User: The target is DNA repair protein RecO from Sphingomonadales.

Target sequence: MHLRAEAILLSIRSHGEHGAVVRALTEEHGLLPGYVRGGRSRRLRPVLQPANIVLGDWRARTEEQLAALTVEPIRSRAALFAEPLPAAALEWVTALAAATLPEGQPYPRIWAALDGVIGAVEAAPSARGWALPLARYELLLLAELGYGLDADRLPQELREGGSADWPAIFAALRTTGEALERNLLAERRADLPSARARLVERLQRAVA

Starting nanobody, numbered sequentially along the chain: EVQLVESGGGLVQAGGSLRLSCVASGIGSRVYVWAWYRQPPGNERDWVATIRGDGIYIADSVKGRFTVSRDNAKNTLYLQMNSLEPEDTATYYCWDVKRDIWGQGTLVTVSS

Predicted starting complex, target first:
């Protein structure tokens, strides 16, 4: 296997004495894992961060092997990690994709939605600009993975687009959060539901 | 789905030994790249050892004391821990690196 693709980084884990295992989302090839030699080096640490966009080059002799990955930076989101609420949002949306998407299967609508919600966090002057996109990203992920919610039971703001007041946004996030916990995160470590709960709590405090 | 379950943890005195097991189960449960990690109390999860194909890789901090092996017929990864020290106290996890699947962990406590 030899693939070259633009990718959104989802998770980075130290592995071996000097490297990292990286999981990244591509539009045409889905989620791809790779081992980055020297991935904890001074040069690569700022590149290997969730939500960054890189040009990746994956090489493996067989599909069963963990590919060797080399990366070139395209777009950094490092500045957002200095702000607690944007950082929590980026950490959540990337971790959710890494935990739930199967390897190698393309989900172009999830790709677009993830790119969209990260872009909204980056561009918006406040959480008002990305909180509803966050809920829509979660809903789309559920639907694409076979756990779509009945349209009659969705908040109108999720179904029709447009703006919503904060109570409606939090109702939407409660709905998607319950569905995620029930359908996708039940078999995962408890830290993922807790991370989402902390994000929603930070969001509530920010708008109070 | 593939599940990993660790076992073999417990309380042991310094200088002692333990053997940890991680069993993979479920449809398509063969694991090609297996790793052991450990999380000391209040700390981050640290790499301990990896089996990848025929290759065996062990962290410098435990080289010479820990060995890793597998039994493909039983879909089981082993970590043999000898000459245990109090700093080896941690929750030990196995990881299917490619699938990004972790076990729930097994606690090892080394008393002085």
């Amino acid at each position: 296997m030899h693939l070259r693709a633009e990718a959104i980084l989802l998770s980075i884990r130290s592995h071996g004495e000097h490297g990292a295992v990286v999981r990244a989302l591509t539009e045409e090839h889905g989620l791809l894992p790779g081992y980055v030699r020297g991935g904890r080096s001074r040069r690569l640490r700022p590149v290997l961060q969730p939500a960054n966009i890189v040009l990746g080059d994956w090489r493996a002799r067989t599909e069963e092997q963990l590919a060797a990955l080399t990366v070139e930076p395209i777009r950094s989101r490092a500045a957002l990690f200095a702000e607690p609420l944007p950082a929590a949002a980026l950490e959540w949306v990337t971790a959710l994709a890494a935990a739930t998407l199967p390897e190698g299967q393309p989900y172009p609508r999830i790709w677009a939605a993830l790119d969209g919600v990260i872009g909204a966090v980056e561009a918006a002057p406040s959480a008002r600009g990305w909180a509803l996109p966050l809920a829509r990203y979660e809903l789309l992920l559920l639907a694409e993975l076979g756990y779509g919610l009945d349209a009659d039971r969705l908040p109108q703001e999720l179904r029709e687009g447009g703006s919503a007041d904060w109570p409606a946004i939090f109702a939407a996030l409660r709905t998607t959060g319950e569905a995620l916990e029930r359908n996708l995160l039940a078999e995962r470590r408890a830290d993922l539901p807790s991370a989402r709960a902390r994000l929603v709590e930070r969001l509530q405090r920010a708008v109070a | 789905e593939v599940q990993l379950v660790e076992s073999g943890g417990g309380l042991v005195q310094a200088g002692g030994s333990l053997r940890l097991s991680c069993v993979a189960s479920g449809i398509g449960s063969r694991v090609y790249v297996w790793a052991w990690y450990r999380q000391p109390p209040g700390n981050e999860r640290d790499w301990v050892a990896t089996i990848r194909g025929d290759g065996i890789y062990i962290a410098d901090s435990v080289k010479g004391r820990f060995t890793v092996s597998r039994d493909n017929a039983k879909n089981t990864l082993y970590l043999q821990m000898n000459s245990l020290e109090p700093e080896d106290t941690a929750t030990y996890y196995c990881w299917d690196v490619k699938r990004d699947i972790w076990g729930q962990g097994t606690l090892v406590t080394v008393s002085s």

All structures and binding outcomes here are computed predictions, not assay results.

The first round mutates binder V to I at position 33, A to K at 59 and V to E at 97. V33 and A59 graze target L66 and E17, respectively, while V97 rests against target V21 and hydrogen-bonds through its backbone to R23. Is affinity likely to rise or fall?

Advisor: Likely to fall sharply, with no reliable binding arrangement predicted. A charge beside nonpolar V21 may be costly, though the three mutations cannot be separated. The starting design remains the reference.

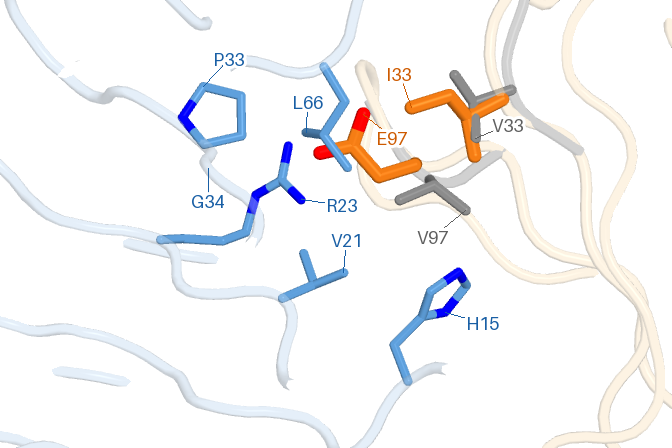
V to E at 97 and V to I at 33, overlaid on the reference pose near target V21, R23 and L66, with old side chains gray, new ones orange and target residues blue. Throughout, dashed lines are the polar contacts of just the one model drawn; the text goes by what most predictions agree on, which may be fewer bonds.

User: Would V to T at position 97 alone, beside target V21, make a stronger or weaker candidate?

Advisor: Much weaker, it seems, and the model cannot place it confidently. Threonine has nearly valine's shape but replaces a methyl with a hydroxyl, suggesting that this spot needs a nonpolar side chain.

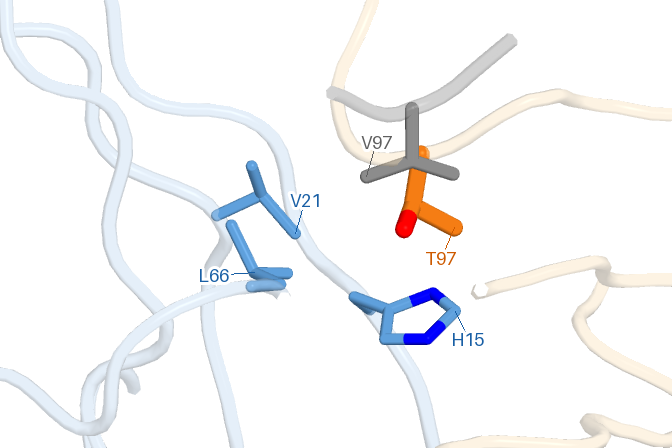
V to T at 97, with target H15, V21 and L66.

User: Binder K98 forms a salt bridge with target E103, hydrogen-bonds to R23 and the E63 backbone, and lies against P33, E64 and Q65. After K to E at position 98, how well does it bind?

Advisor: Probably far less well, with no dependable pose. Reversing the charge in these acidic surroundings presumably turns attraction into repulsion.

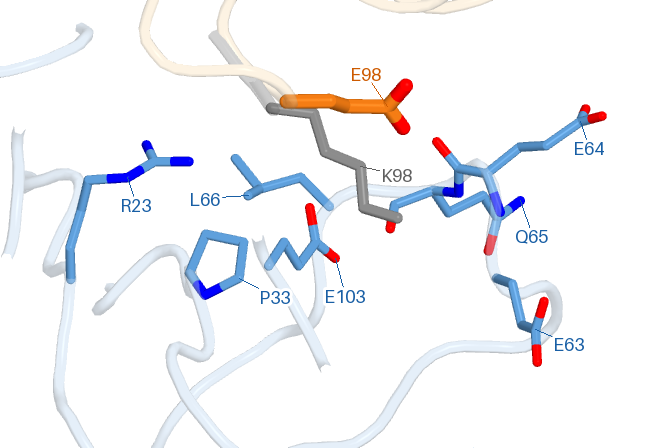
K to E at 98, overlaid on the reference pose near target E63, E64 and E103.

User: Next come A to L at position 35, K to R at 98 and R to N at 99. A35 brushes target H15, K98 pairs with E103, and R99 skims R23. Should the variant keep, gain or lose binding?

Advisor: It is likely to lose a great deal, and its placement is uncertain. Arginine preserves the charge at 98, so shape may matter, or either other mutation may be responsible.

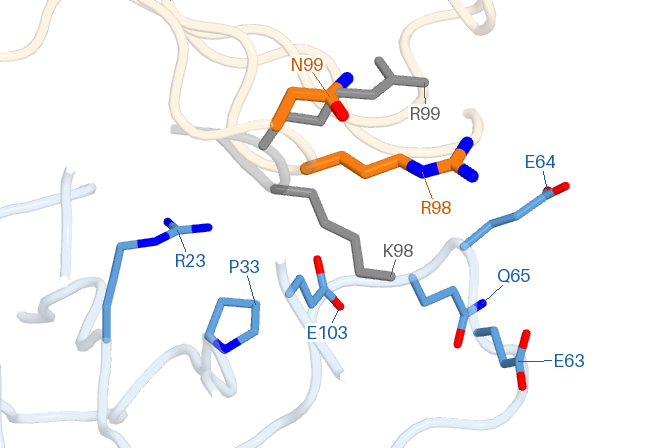
K to R at 98 and R to N at 99, overlaid on the reference pose near target R23 and E103.

User: Binder D100 makes a salt bridge with target R23. What is likely to happen to affinity with D to E at position 100?

Advisor: A large drop is predicted. The salt bridge survives, while binder V97 loses its backbone hydrogen bond to R23 and meets target H15. The longer side chain may shift the CDR3 loop, but the contacts hardly explain so large a loss.

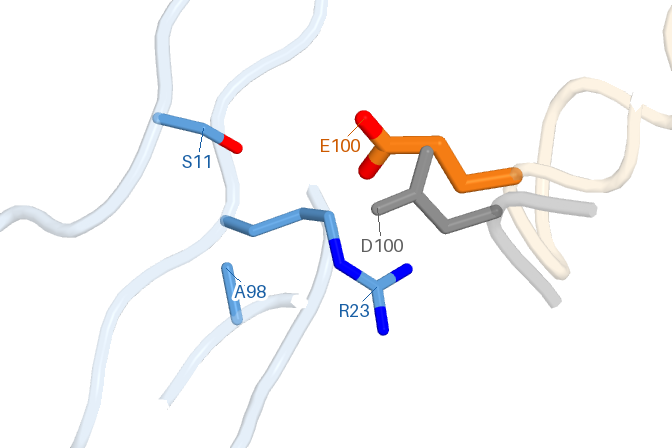
D to E at 100, with target S11, R23 and A98.

User: Binder R30, in CDR1, has no lasting target contact. Is R to S at position 30 a stronger or weaker candidate?

Advisor: Stronger, it seems, and it becomes the reference. Serine makes no steady contact either, but binder Y32 gains a hydrogen bond to target Q65, while K98 leaves P33. Any benefit is probably indirect, perhaps through how CDR1 settles.

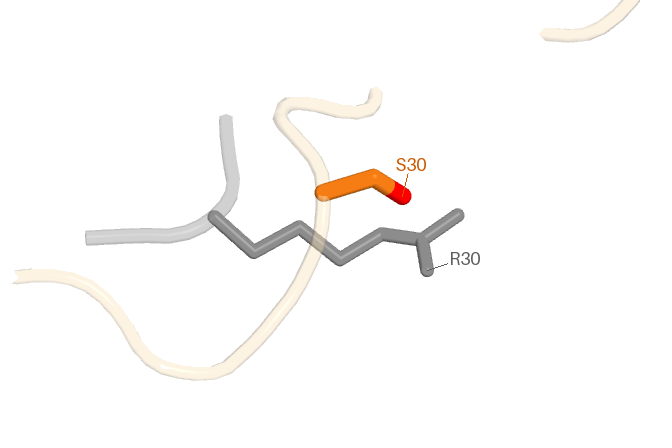
R to S at 30, with no target residue close enough to draw.

User: Binder I58 and A59 both lightly touch target E17, and K98 pairs with E103. After I to P at position 58, A to K at 59 and K to R at 98, how well does it bind?

Advisor: Probably much less well than the reference, with no trustworthy pose. Proline could distort the backbone near E17, but no mutation is isolated here.

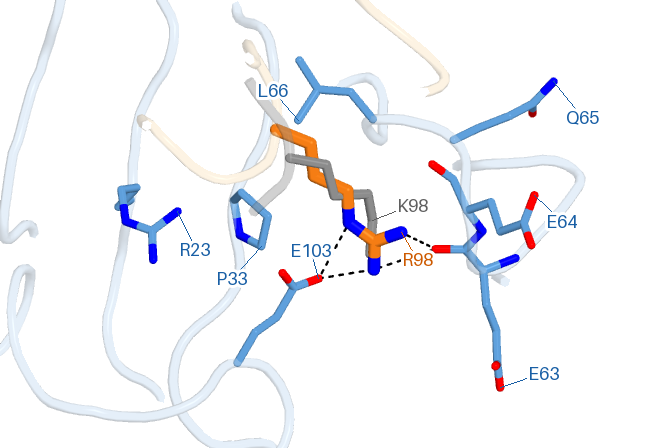
K to R at 98, with target R23, E63, Q65 and E103.

User: Binder Y32 lies against target E64 and Q65, hydrogen-bonding to the latter. Is Y to T at position 32 expected to keep, gain or lose binding?

Advisor: It is expected to lose heavily. Threonine touches E64 and bonds to its backbone but misses Q65, and binder D100 loses its salt bridge to target R23. A small polar group apparently cannot replace the broad aromatic ring.

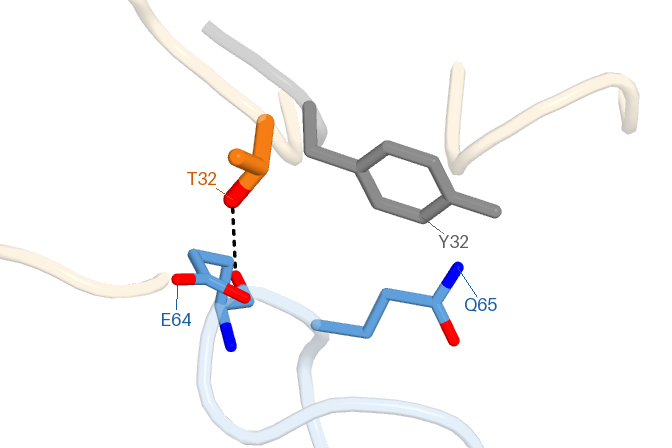
Y to T at 32, with target E64 and Q65.

User: Now take Y to R at position 32, I to E at 58 and D to Y at 100. The old residues meet target E64 and Q65, graze E17, and pair with R23, respectively. Is affinity likely to rise or fall?

Advisor: Likely to fall steeply, and no convincing complex emerges. Losing the ring at 32, putting an acid near target E17 and removing R23's charged partner could each contribute.

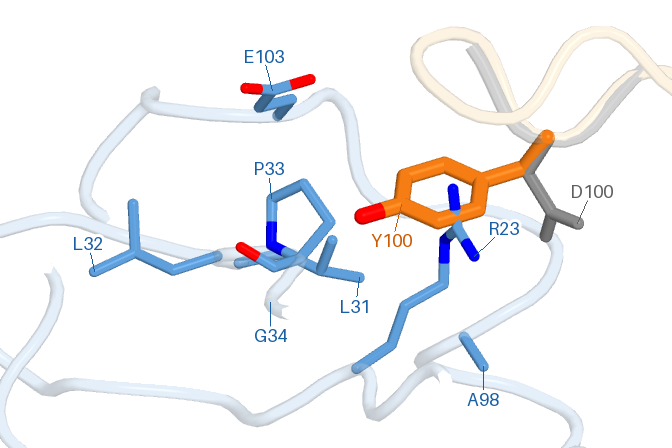
D to Y at 100, overlaid on the reference pose near target R23, P33 and E103.

User: What about Y to K at position 32, W to D at 95 and K to R at 98? Y32 contacts target E64 and Q65, W95 covers R13 and V21, and K98 pairs with E103. Stronger or weaker?

Advisor: Weaker, it seems. Binder K32 touches E64, D95 forms a salt bridge with R13, and R98 keeps the one with E103, so arginine can fit there. Binder D100 switches from target R23 to R13. The new charge pairs may not repay the lost aromatic surface.

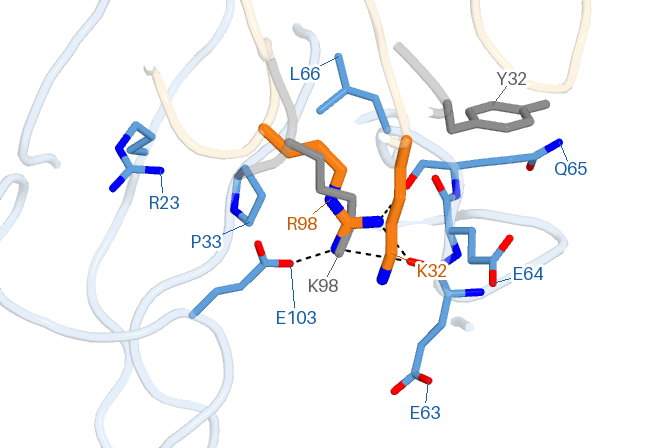
K to R at 98 and Y to K at 32, with target E63, E64, Q65 and E103.

User: Binder R52, G55 and I101 have no persistent target contacts. After R to N at position 52, G to E at 55 and I to R at 101, how well does it bind?

Advisor: Probably better, and all three carry forward into the new reference. N52 rests against target L66 and hydrogen-bonds to its backbone, E55 pairs with target R61, and binder V33 settles against Q65 and L66. Recruiting CDR2 plausibly helps, even though R101 sits near the like-charged target R188 and Y32 loses its bond to Q65.

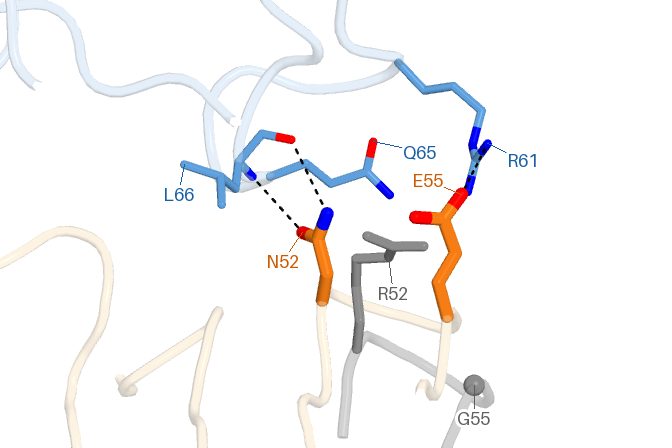
R to N at 52 and G to E at 55, with target R61, Q65 and L66.

User: Next are V to A at position 33, G to D at 53 and V to I at 97. V33 touches target Q65 and L66, G53 has no stable contact, and V97 meets V21, L66 and, through its backbone, R23. Should binding hold, improve or decline?

Advisor: It is likely to improve, making this the reference. Binder D53 forms a salt bridge with target R61, and A33 only skims L66. I97 stays against V21 and L66 without the R23 hydrogen bond, and binder K98 now reaches L66. Added charge pairing and a fuller nonpolar fit may both help.

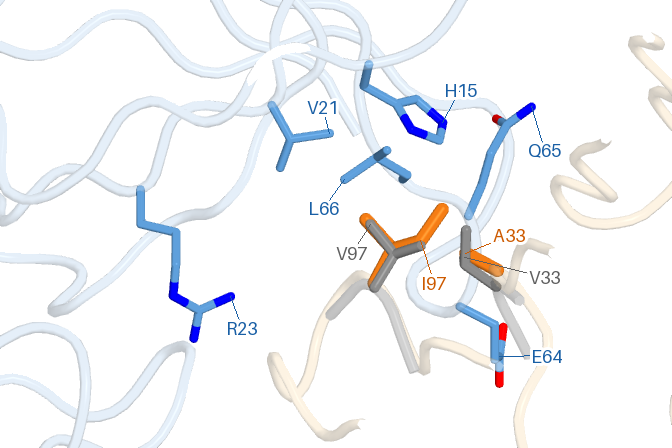
V to I at 97 and V to A at 33, with target V21, R23, Q65 and L66.

User: Consider Y to A at position 32, A to H at 33 and D to K at 54. Y32 leans on target E64, A33 grazes L66, and D54 has a salt bridge to R61. Is affinity likely to rise or fall?

Advisor: Likely to fall a long way. A32 scarcely reaches E64, and K54 brings a positive charge near R61. H33 contacts Q65 and bonds to the L66 backbone, but binder N52 loses its hold on L66. The missing ring, repulsion and crowding are all plausible causes.

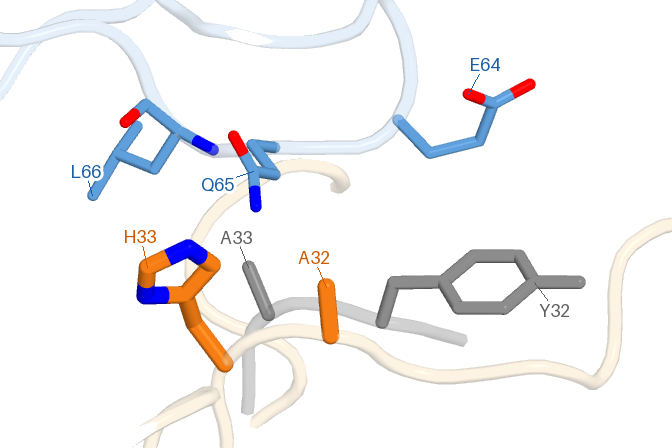
A to H at 33 and Y to A at 32, with target E64, Q65 and L66.

User: Would Y to H at position 32, D to E at 53 and R to W at 99 make a stronger or weaker candidate? The old residues touch target E64, pair with R61 and brush R23, respectively.

Advisor: Weaker, it seems. H32 keeps the E64 contact and W99 still only brushes R23, while E53 lies against Q65 instead of pairing with R61. The lost salt bridge or the smaller ring at 32 could account for it.

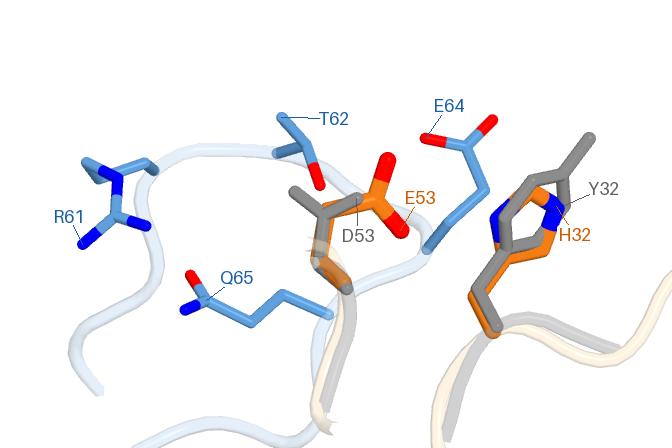
D to E at 53 and Y to H at 32, with target R61, E64 and Q65.

User: Binder T50 hydrogen-bonds to target H15, N52 holds L66, and W95 spans R13, H15 and V21. After T to S at position 50, N to R at 52 and W to Y at 95, how well does it bind?

Advisor: Probably far less well. S50 hardly reaches H15, R52 leaves L66 for target Y35, and Y95 hydrogen-bonds to R13 but gives up H15 and V21. Thinner coverage around H15 and L66 is a likely reason.

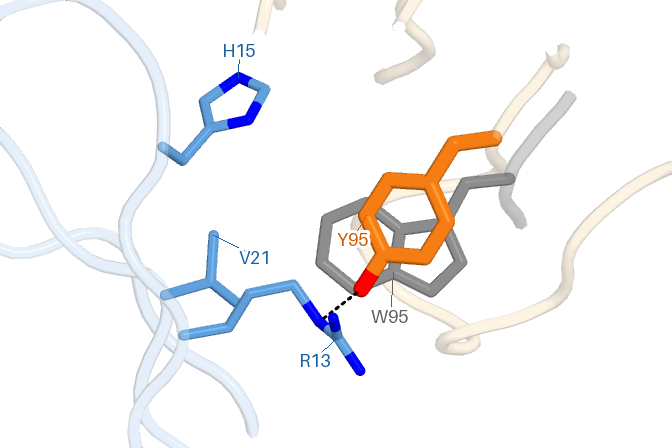
W to Y at 95, with target R13, H15 and V21.

User: Take Y to K at position 32, K to L at 98 and R to P at 99. Y32 meets target E64, K98 bonds to R23, E63 and E103, and R99 skims R23. Will it likely keep, gain or lose binding?

Advisor: A major loss is likely. K32 still meets E64 and P99 has no steady contact. L98 touches target P33 and L66 but lacks lysine's hydrogen bonds and salt bridge. Losing these may be costly, and proline could also reshape CDR3.

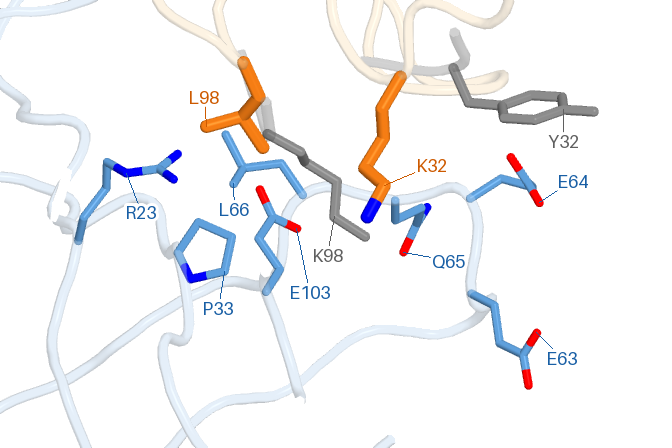
K to L at 98 and Y to K at 32, with target P33, L66 and E103.

User: Binder D54 forms a salt bridge with target R61. With D to N at position 54, is affinity likely to rise or fall?

Advisor: Likely neither; it probably holds, and the reference stays. N54 only grazes R61, so this salt bridge looks dispensable, perhaps because binder D53 also pairs with that arginine.

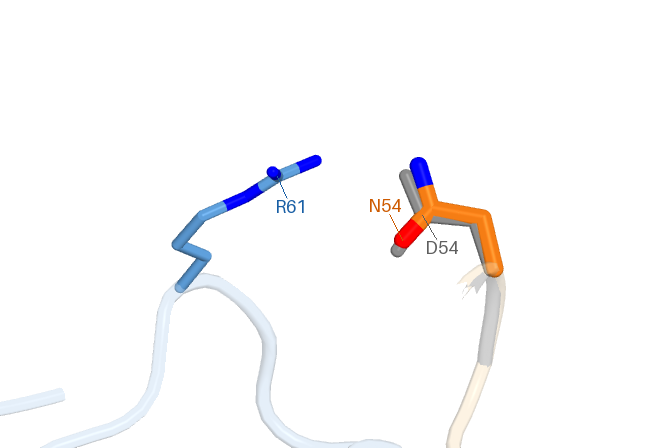
D to N at 54, with target R61.

User: Which design is best overall?

Advisor: The one from round twelve, which has a confidently modelled interface and is predicted to bind far better than the start. It carries S30, A33, N52, D53, E55, I97 and R101.

Its sequence is: EVQLVESGGGLVQAGGSLRLSCVASGIGSSVYAWAWYRQPPGNERDWVATINDDEIYIADSVKGRFTVSRDNAKNTLYLQMNSLEPEDTATYYCWDIKRDRWGQGTLVTVSS

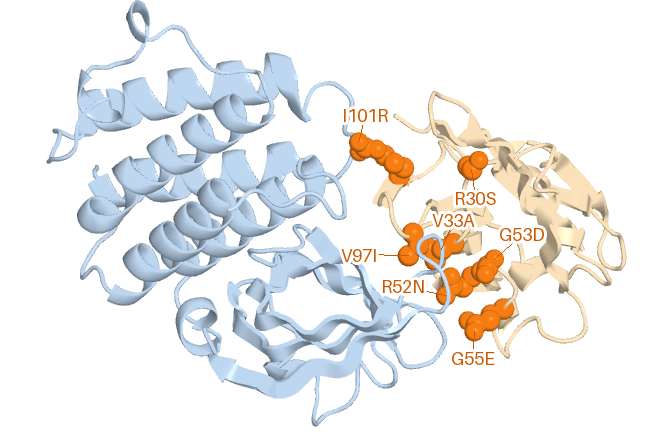
The final complex, with the target pale blue, the binder pale orange and side chains that differ from the start as orange spheres.

User: What does this target want from a binder?

Advisor: The predictions favor a CDR3 with nonpolar valine or isoleucine at 97 against target V21 and L66, lysine at 98 reaching E103, and short, acidic aspartate at 100 beside R23. They also favor tyrosine at 32 against target E64. Tryptophan at 95 covers target R13, H15 and V21, though it is only ever replaced alongside other mutations. Binder Y37 and T50 hydrogen-bond to target H15, while W47 and D60 meet E17.

Serine is preferred to arginine at 30. In CDR2, asparagine at 52 against target L66 and acidic residues near R61 appear useful, although they arrive in groups and the charge at 54 seems optional.

The clearest things to avoid are a polar side chain at 97, an acid at 98, a longer acid at 100 and a small replacement for the ring at 32. Even conservative mutations at this interface can carry a large predicted cost.